The target is a LysR family transcriptional regulator from Enterobacterales, and the sequence used here may be one domain of it. Its binding site is a mostly helical surface where aliphatic and aromatic side chains lie alongside polar and charged ones.

Target sequence: MLKYGGCLDLWQQVFGISPARGFVMELKWFEDFLSVSHCYSFTRAASERNITQSALSRRIRQLEEWLGVVLFDRKTYPIRLTPEGEEFLHVAHATVFSMTRLRRSFRAKAHETDVTV

The starting design is a helical minibinder of 79 residues: PSLAELAAAFAKDPDDEKVQKKLFKALVKELNKYVKEMREYAKKMEKEFKKAKTAKSKRIIVKGALFFFGVAMQELANQ

In silico complex, binder last:
């Protein structure tokens, strides 16, 4: 069983990453971005991601705030990436691809210790 | 045998020395694959960083890389 809290503090010290309240970054935020970028639509991307459009939009805005840039031009129809969004597209694609490969090694459901009978 | 199968066999009989050796060797192999993937990601981000022309683009790349390594280390620790 892994110890909680201690890893987070060490990680913050070494890499300077701090999950702020309401800004717990997860891989799904990168996947949300990729969905919107491919769908050109928050509504379609929300359906693809199996969440509400308002939740998807909020996560994307939190991602934009975290990066300090605007990723989508919401004033056009269909929506489109900004130049910063195009750069993040490369980053998000690499991040999701590599994380998916990393997770296959250690995320297998190898065994649960179970009390039976 | 997969890592999952070896871990299950280990849980069934933790003192089986054949299973111990096979599991440890598999763990080392998987850790080396993990490190290799992290290194490959770092190379991709370094290439993007060198191509980036603006401070904003560089910030995007650095933040993505810090996130990736943060999550990768957290995921490894949770296994």
């Amino acid at each position: 069983m892994l110890k909680y809290g201690g890893c987070l503090d060490l990680w913050q010290q070494v890499f300077g990453i701090s999950p702020a309240r309401g800004f717990v970054m997860e891989l799904k935020w990168f996947e949300d971005f990729l969905s919107v970028s491919h769908c050109y639509s928050f509504t379609r991307a929300a359906s693809e991601r199996n969440i509400t459009q308002s939740a998807l939009s909020r996560r994307i805005r939190q991602l934009e705030e975290w990066l300090g840039v605007v990723l989508f031009d919401r004033k056009t129809y269909p929506i489109r990436l900004t130049p910063e969004g195009e750069e993040f597209l490369h980053v998000a694609h690499a991040t999701v691809f590599s994380m998916t490969r990393l997770r296959r090694s250690f995320r297998a459901k190898a065994h649960e210790t179970d009390v039976t009978v | 045998p997969s890592l999952a199968e070896l871990a299950a066999a280990f849980a069934k009989d933790p003192d089986d020395e054949k299973v111990q050796k096979k599991l440890f060797k598999a763990l080392v192999k998987e850790l080396n694959k993990y490190v290799k993937e992290m290194r490959e990601y770092a190379k991709k981000m370094e290439k993007e960083f060198k191509k980036a022309k603006t401070a904003k683009s560089k910030r995007i790349i650095v933040k993505g890389a810090l996130f990736f390594f943060g999550v990768a280390m957290q995921e490894l620790a949770n296994q």

All structures here are computed, so every effect on binding is a prediction and not a measurement. Each design is made from the best so far, called the incumbent, and compared with it.

## Design 1: positions 30 and 73

The binder receives E to Q at position 30 and M to W at position 73. E30, in helix 2, only grazes the target's S105 and F106, and M73, in helix 4, has no lasting target contact.

The modelled interface deteriorates, and both replacements are discarded. Q30 forms hydrogen bonds with target S105, including its backbone, while W73 finds no steady partner. These contacts do not explain the decline, but they show that added hydrogen bonds need not make a better design.

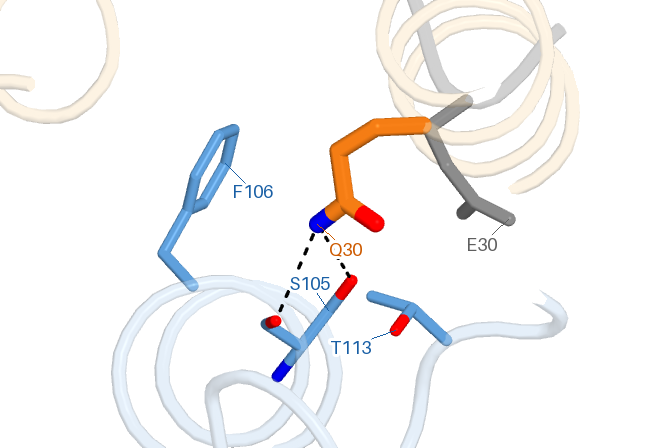
E to Q at binder position 30, with the old side chain gray, the new one orange, and target S105, F106 and T113 blue. In every panel, a dashed line is a polar contact in that particular model; the text follows the consensus of the predictions, so the two can differ.

## Design 2: positions 11 and 38

This design combines A to H at position 11 with M to F at position 38. A11, in helix 1, makes no regular target contact, whereas M38, in helix 3, rests against target L102.

The modelled interface is essentially unchanged, so the incumbent stays. H11 remains unengaged, and F38 meets the same leucine, suggesting that either hydrophobic side chain can serve. Nearby, binder E37 trades its salt bridge with target R101 for a hydrogen bond to S105.

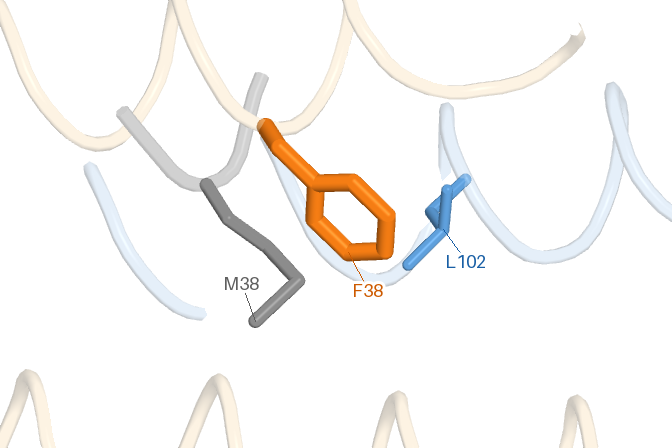
M to F at binder position 38, beside target L102.

## Design 3: positions 45 and 66

The replacements are M to I at position 45 and L to Y at position 66. M45 reaches from helix 3 to target V91, and L66 from helix 4 to target F15.

The modelled interface deteriorates sharply, and no reliable pose emerges. Isoleucine branches close to the backbone and tyrosine adds bulk and a hydroxyl, so either might disturb a hydrophobic fit. Their effects cannot be separated, and neither is kept.

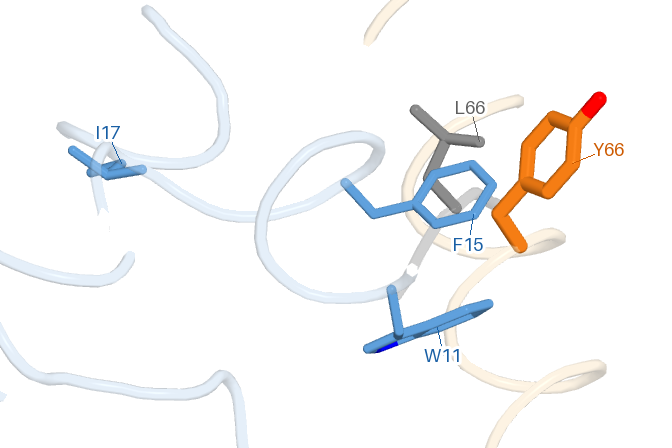
L to Y at binder position 66, with target W11, F15 and I17.

## Design 4: position 68

A single replacement, F to K at position 68, alters helix 4. The original ring lies against target T95, S98, M99 and L102.

A large deterioration of the modelled interface follows, and F68 is retained. The lysine variant cannot be placed with confidence. The likely reason is that a flexible, charged chain neither fills the space of a ring nor tolerates burial beside methionine and leucine.

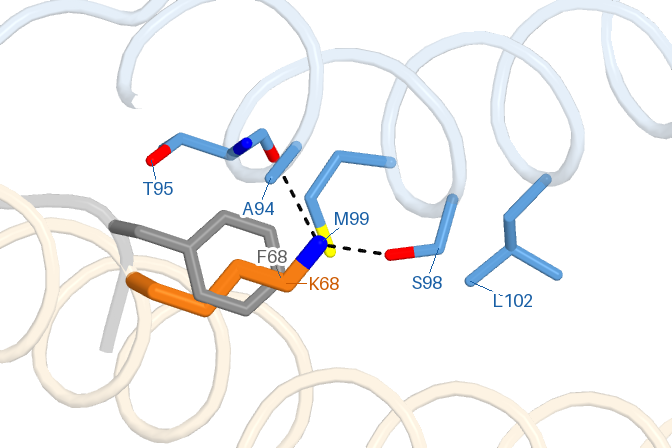
F to K at binder position 68, with target A94, T95, S98, M99 and L102.

## Design 5: positions 3 and 68

Here L to Y at position 3 accompanies F to Q at position 68. L3, in helix 1, has no steady target partner, while F68 covers the target patch from T95 to L102.

Again the modelled interface deteriorates greatly, leaving the pose uncertain and the incumbent in place. Y3 may contribute, but the parallel with lysine suggests that position 68 needs hydrophobic bulk, which even an uncharged polar side chain fails to supply.

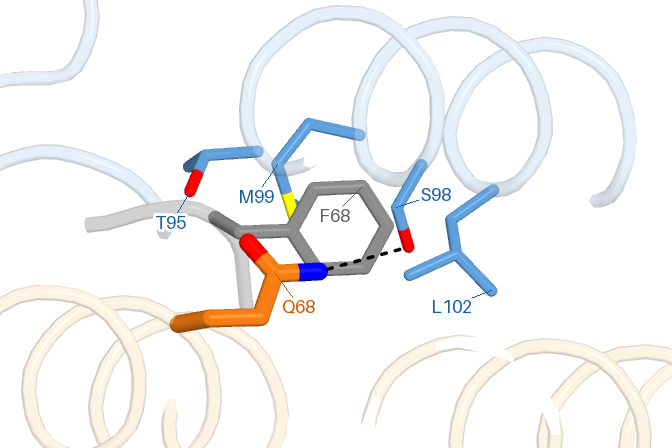
F to Q at binder position 68, with target T95, S98, M99 and L102.

## Design 6: position 70

The replacement G to Q at position 70 adds a side chain to helix 4, where glycine only brushes target W11.

The modelled interface holds about level, and the replacement is not adopted. Q70 lightly touches target I17, while binder L76 loses its contact with target F106. There appears to be room for glutamine, but little for it to grip.

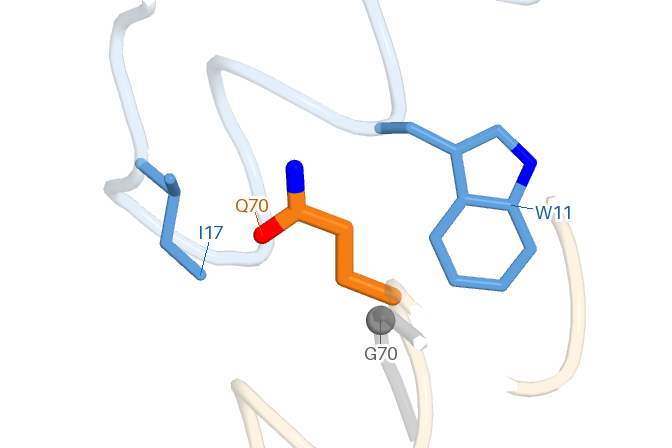
G to Q at binder position 70, near target W11 and I17.

## Design 7: position 59

This design makes R to K at position 59, in helix 4. The arginine donates hydrogen bonds to the target backbone at L67 and G68.

No appreciable change appears in the modelled interface, so R59 stays. K59 keeps the bond to target L67 but not to G68. Either long, basic donor seems adequate for this stretch of backbone.

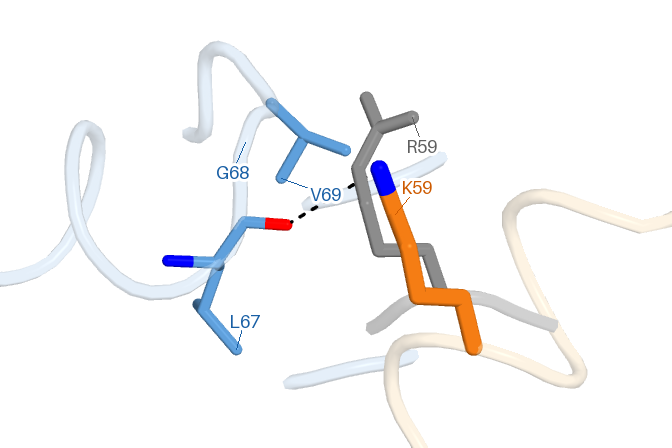
R to K at binder position 59, with target L67, G68 and V69.

## Design 8: position 37

In helix 3, E to D at position 37 shortens an acidic side chain. E37 lies against target S98, R101 and L102, with a hydrogen bond to the serine and a salt bridge to the arginine.

The modelled interface deteriorates, and glutamate is kept. There is no dependable pose from which to read the contacts of D37. Since the charge is preserved, the loss plausibly reflects shorter reach or aspartate's weaker preference for helices.

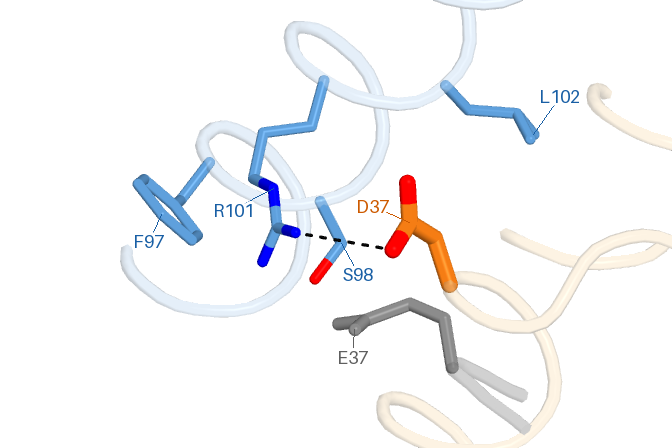
E to D at binder position 37, with target F97, S98, R101 and L102.

## Design 9: position 31

In helix 2, L to E at position 31 introduces a charge. The leucine has no consistent contact with the target.

The modelled interface improves greatly, and this design becomes the incumbent. E31 has no steady target contact either, but the pose shifts. Binder K44 now meets target A94, and binder L66 meets target W11. Meanwhile, binder Y34 leaves target L102 and F106, and target R101 loses its salbridge partner, binder E37, and gains a like-charged neighbour, binder K36. The benefit is presumably indirect, perhaps arising from how the helices settle, and these mixed contact changes do not establish its cause.

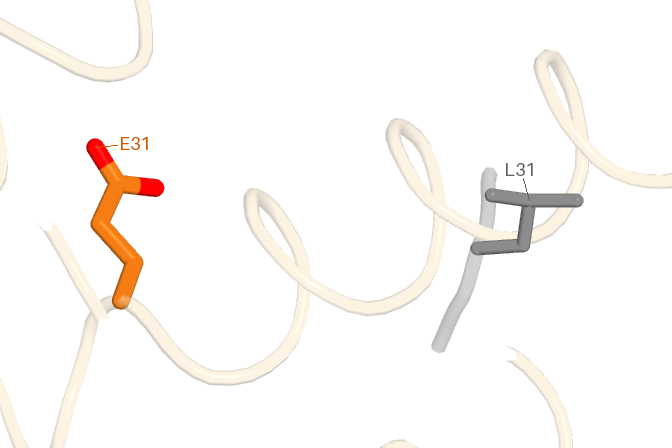
L to E at binder position 31, with the old binder laid onto the new pose and no target residue close enough to draw.

## Design 10: positions 60 and 67

With E31 carried forward, helix 4 receives I to A at position 60 and F to V at position 67. I60 sits against target V69, E84, E87 and F88, and F67 among target M25, E26, L27, F30, W66 and T95.

The modelled interface deteriorates severely, and the incumbent stands. In a shifted pose, A60 merely skims target L67, F88 and V91, while V67 gains target F23 but loses M25 and T95. The smaller side chains probably leave hydrophobic space unfilled, though the share of each is unknown.

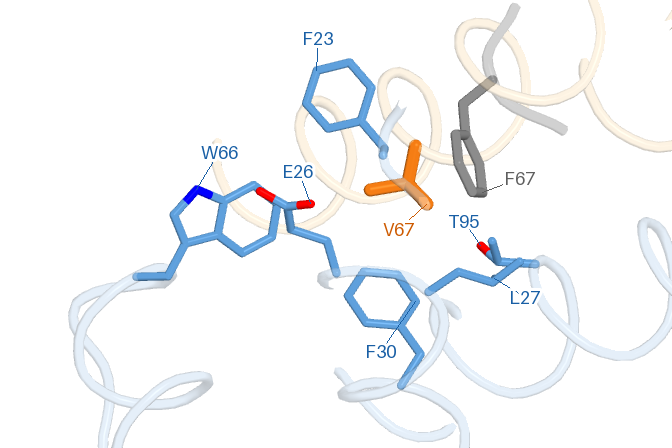
F to V at binder position 67, with the old binder laid onto the new pose, among target F23, E26, L27, F30, W66 and T95.

## Design 11: positions 66 and 70

This design pairs L to F at position 66 with G to P at position 70. L66 contacts target W11 and F15 and makes a backbone hydrogen bond to the tryptophan. G70 grazes target W11 and I17.

The result is a steep deterioration of the modelled interface, with no trustworthy pose, and both are rejected. Proline lacks the amide hydrogen needed within a helix and may distort helix 4, although crowding by F66 is also possible.

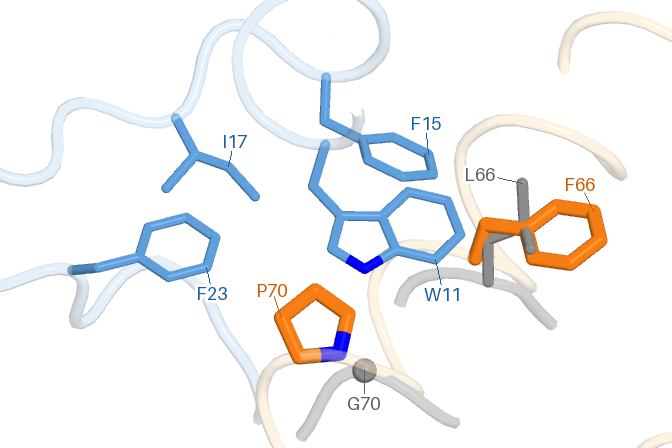
L to F at binder position 66 and G to P at position 70, with target W11, F15, I17 and F23.

## Design 12: position 63

The sole replacement is K to A at position 63, in helix 4. The lysine lies along target W66 and L67 and hydrogen-bonds to the backbone of W66.

The modelled interface deteriorates heavily, so K63 remains. A63 scarcely reaches either target residue. Lysine probably does two jobs here, its hydrocarbon stem covering nonpolar surface while its amine binds the backbone, and alanine is too short for either.

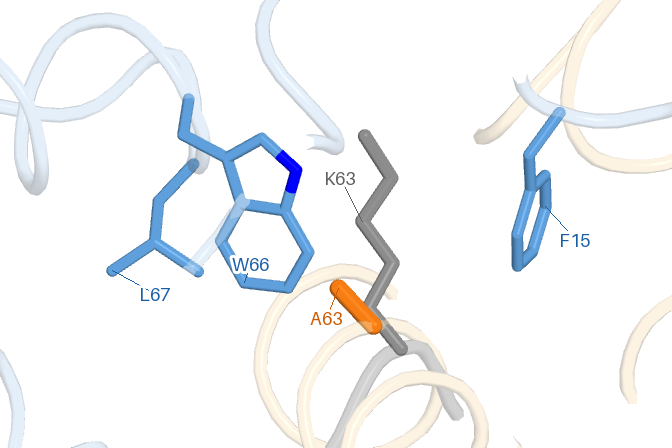
K to A at binder position 63, with target F15, W66 and L67.

## Design 13: positions 10 and 74

The binder receives F to M at position 10 and Q to E at position 74. F10, in helix 1, has no stable target contact, and Q74, in helix 4, brushes target Q12 and I17.

A large deterioration of the modelled interface leaves the incumbent unchanged. Neither new residue engages the target steadily, and target R101 switches its salt bridge from binder E40 to E37. The contacts offer no clear explanation, though altered packing within the binder or the added charge could matter.

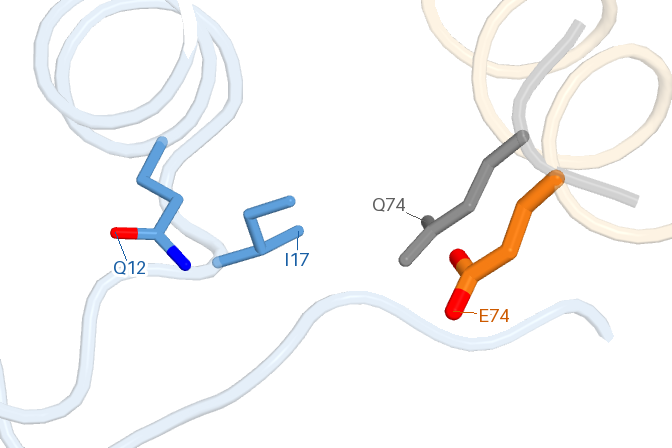
Q to E at binder position 74, near target Q12 and I17.

## Design 14: positions 61 and 70

Helix 4 receives I to V at position 61 and G to Q at position 70. I61 rests on target E87 and V91, while G70 lightly touches target W11 and I17.

The modelled interface improves, and both replacements join E31 in the new incumbent. V61 only grazes target V91, as Q70 does target W11 and F15. Elsewhere, binder K56 gains a salt bridge to target E84, and binder S57 a hydrogen bond to target E87. Binder E48 settles against target H90 and no longer sits close to the like charge of E87.

Better polar pairing may explain the gain. Q70 alone makes little difference in Design 6, which hints at a role for V61, but that design lacks E31, so neither replacement can take sole credit.

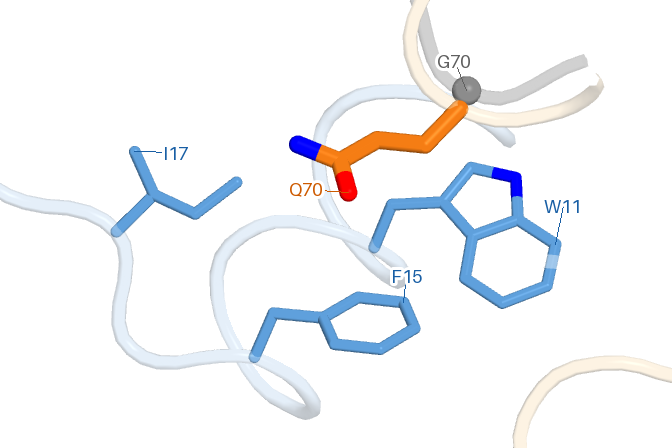
G to Q at binder position 70, with target W11, F15 and I17.

## Design 15: position 73

This design makes M to Q at position 73. In the incumbent, this helix 4 methionine touches target C7.

The modelled interface stays much the same, and M73 is kept. Q73 instead lies against target Y4 and forms a backbone hydrogen bond with it, apparently exchanging one contact for another of similar worth.

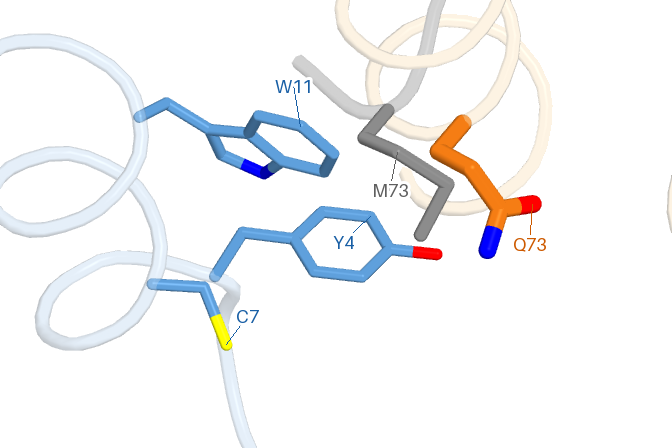
M to Q at binder position 73, with target Y4, C7 and W11.

## Design 16: positions 27 and 60

The replacements are L to F at position 27 and I to G at position 60. L27, in helix 2, has no regular target contact, while I60 fits against target V69, E84 and F88.

The modelled interface deteriorates sharply, and neither is adopted. F27 remains unengaged, and G60 makes only faint contact with target L67 and F88. Together with Design 10, this suggests that position 60 needs bulk, although neither design isolates it. Glycine may also loosen the helix.

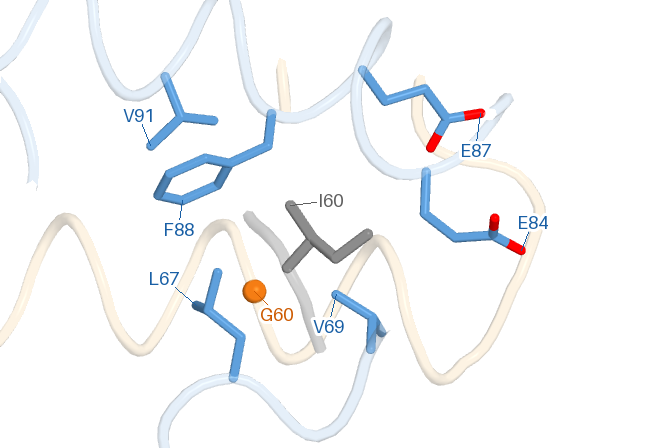
I to G at binder position 60, with target L67, V69, E84, E87, F88 and V91.

## The resulting binder

The best overall is Design 14, whose modelled interface is confidently placed and greatly improved over the start. It carries L to E at position 31, I to V at position 61 and G to Q at position 70.

Final sequence: PSLAELAAAFAKDPDDEKVQKKLFKALVKEENKYVKEMREYAKKMEKEFKKAKTAKSKRIVVKGALFFFQVAMQELANQ

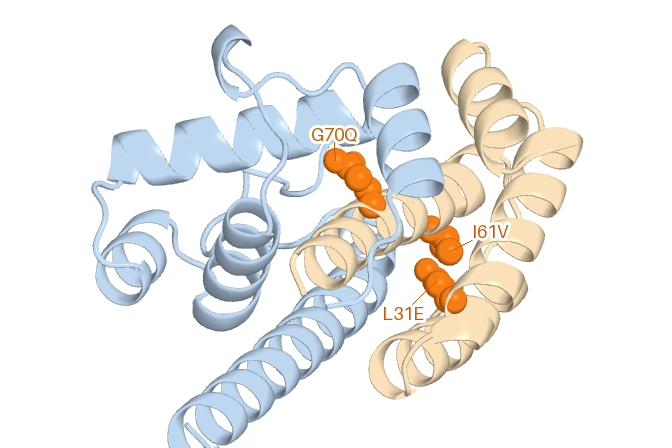
The whole final complex, with the target pale blue, the binder pale orange, and side chains that differ from the start as orange spheres.

The predictions favor a binder whose helix 4 presents large hydrophobic side chains: F68 against target T95 and M99 and, on evidence from paired replacements, F67 against target L27, F30 and W66, and I60 against target V69 and F88. They also favor long basic residues that reach the target backbone, with lysine at position 63 and either arginine or lysine at 59. On helix 3, glutamate suits position 37 better than aspartate. Binder Y41 and the salt bridges from E40, K56 and E75 add to the modelled interface, though none is tested directly.

The predicted gains come from positions outside these anchors, with glutamate at 31 and the pairing of valine at 61 with glutamine at 70. The models disfavor a polar or charged residue at 68, shortened side chains at 37 and 63, and probably small residues at 60 and 67 or a proline within helix 4.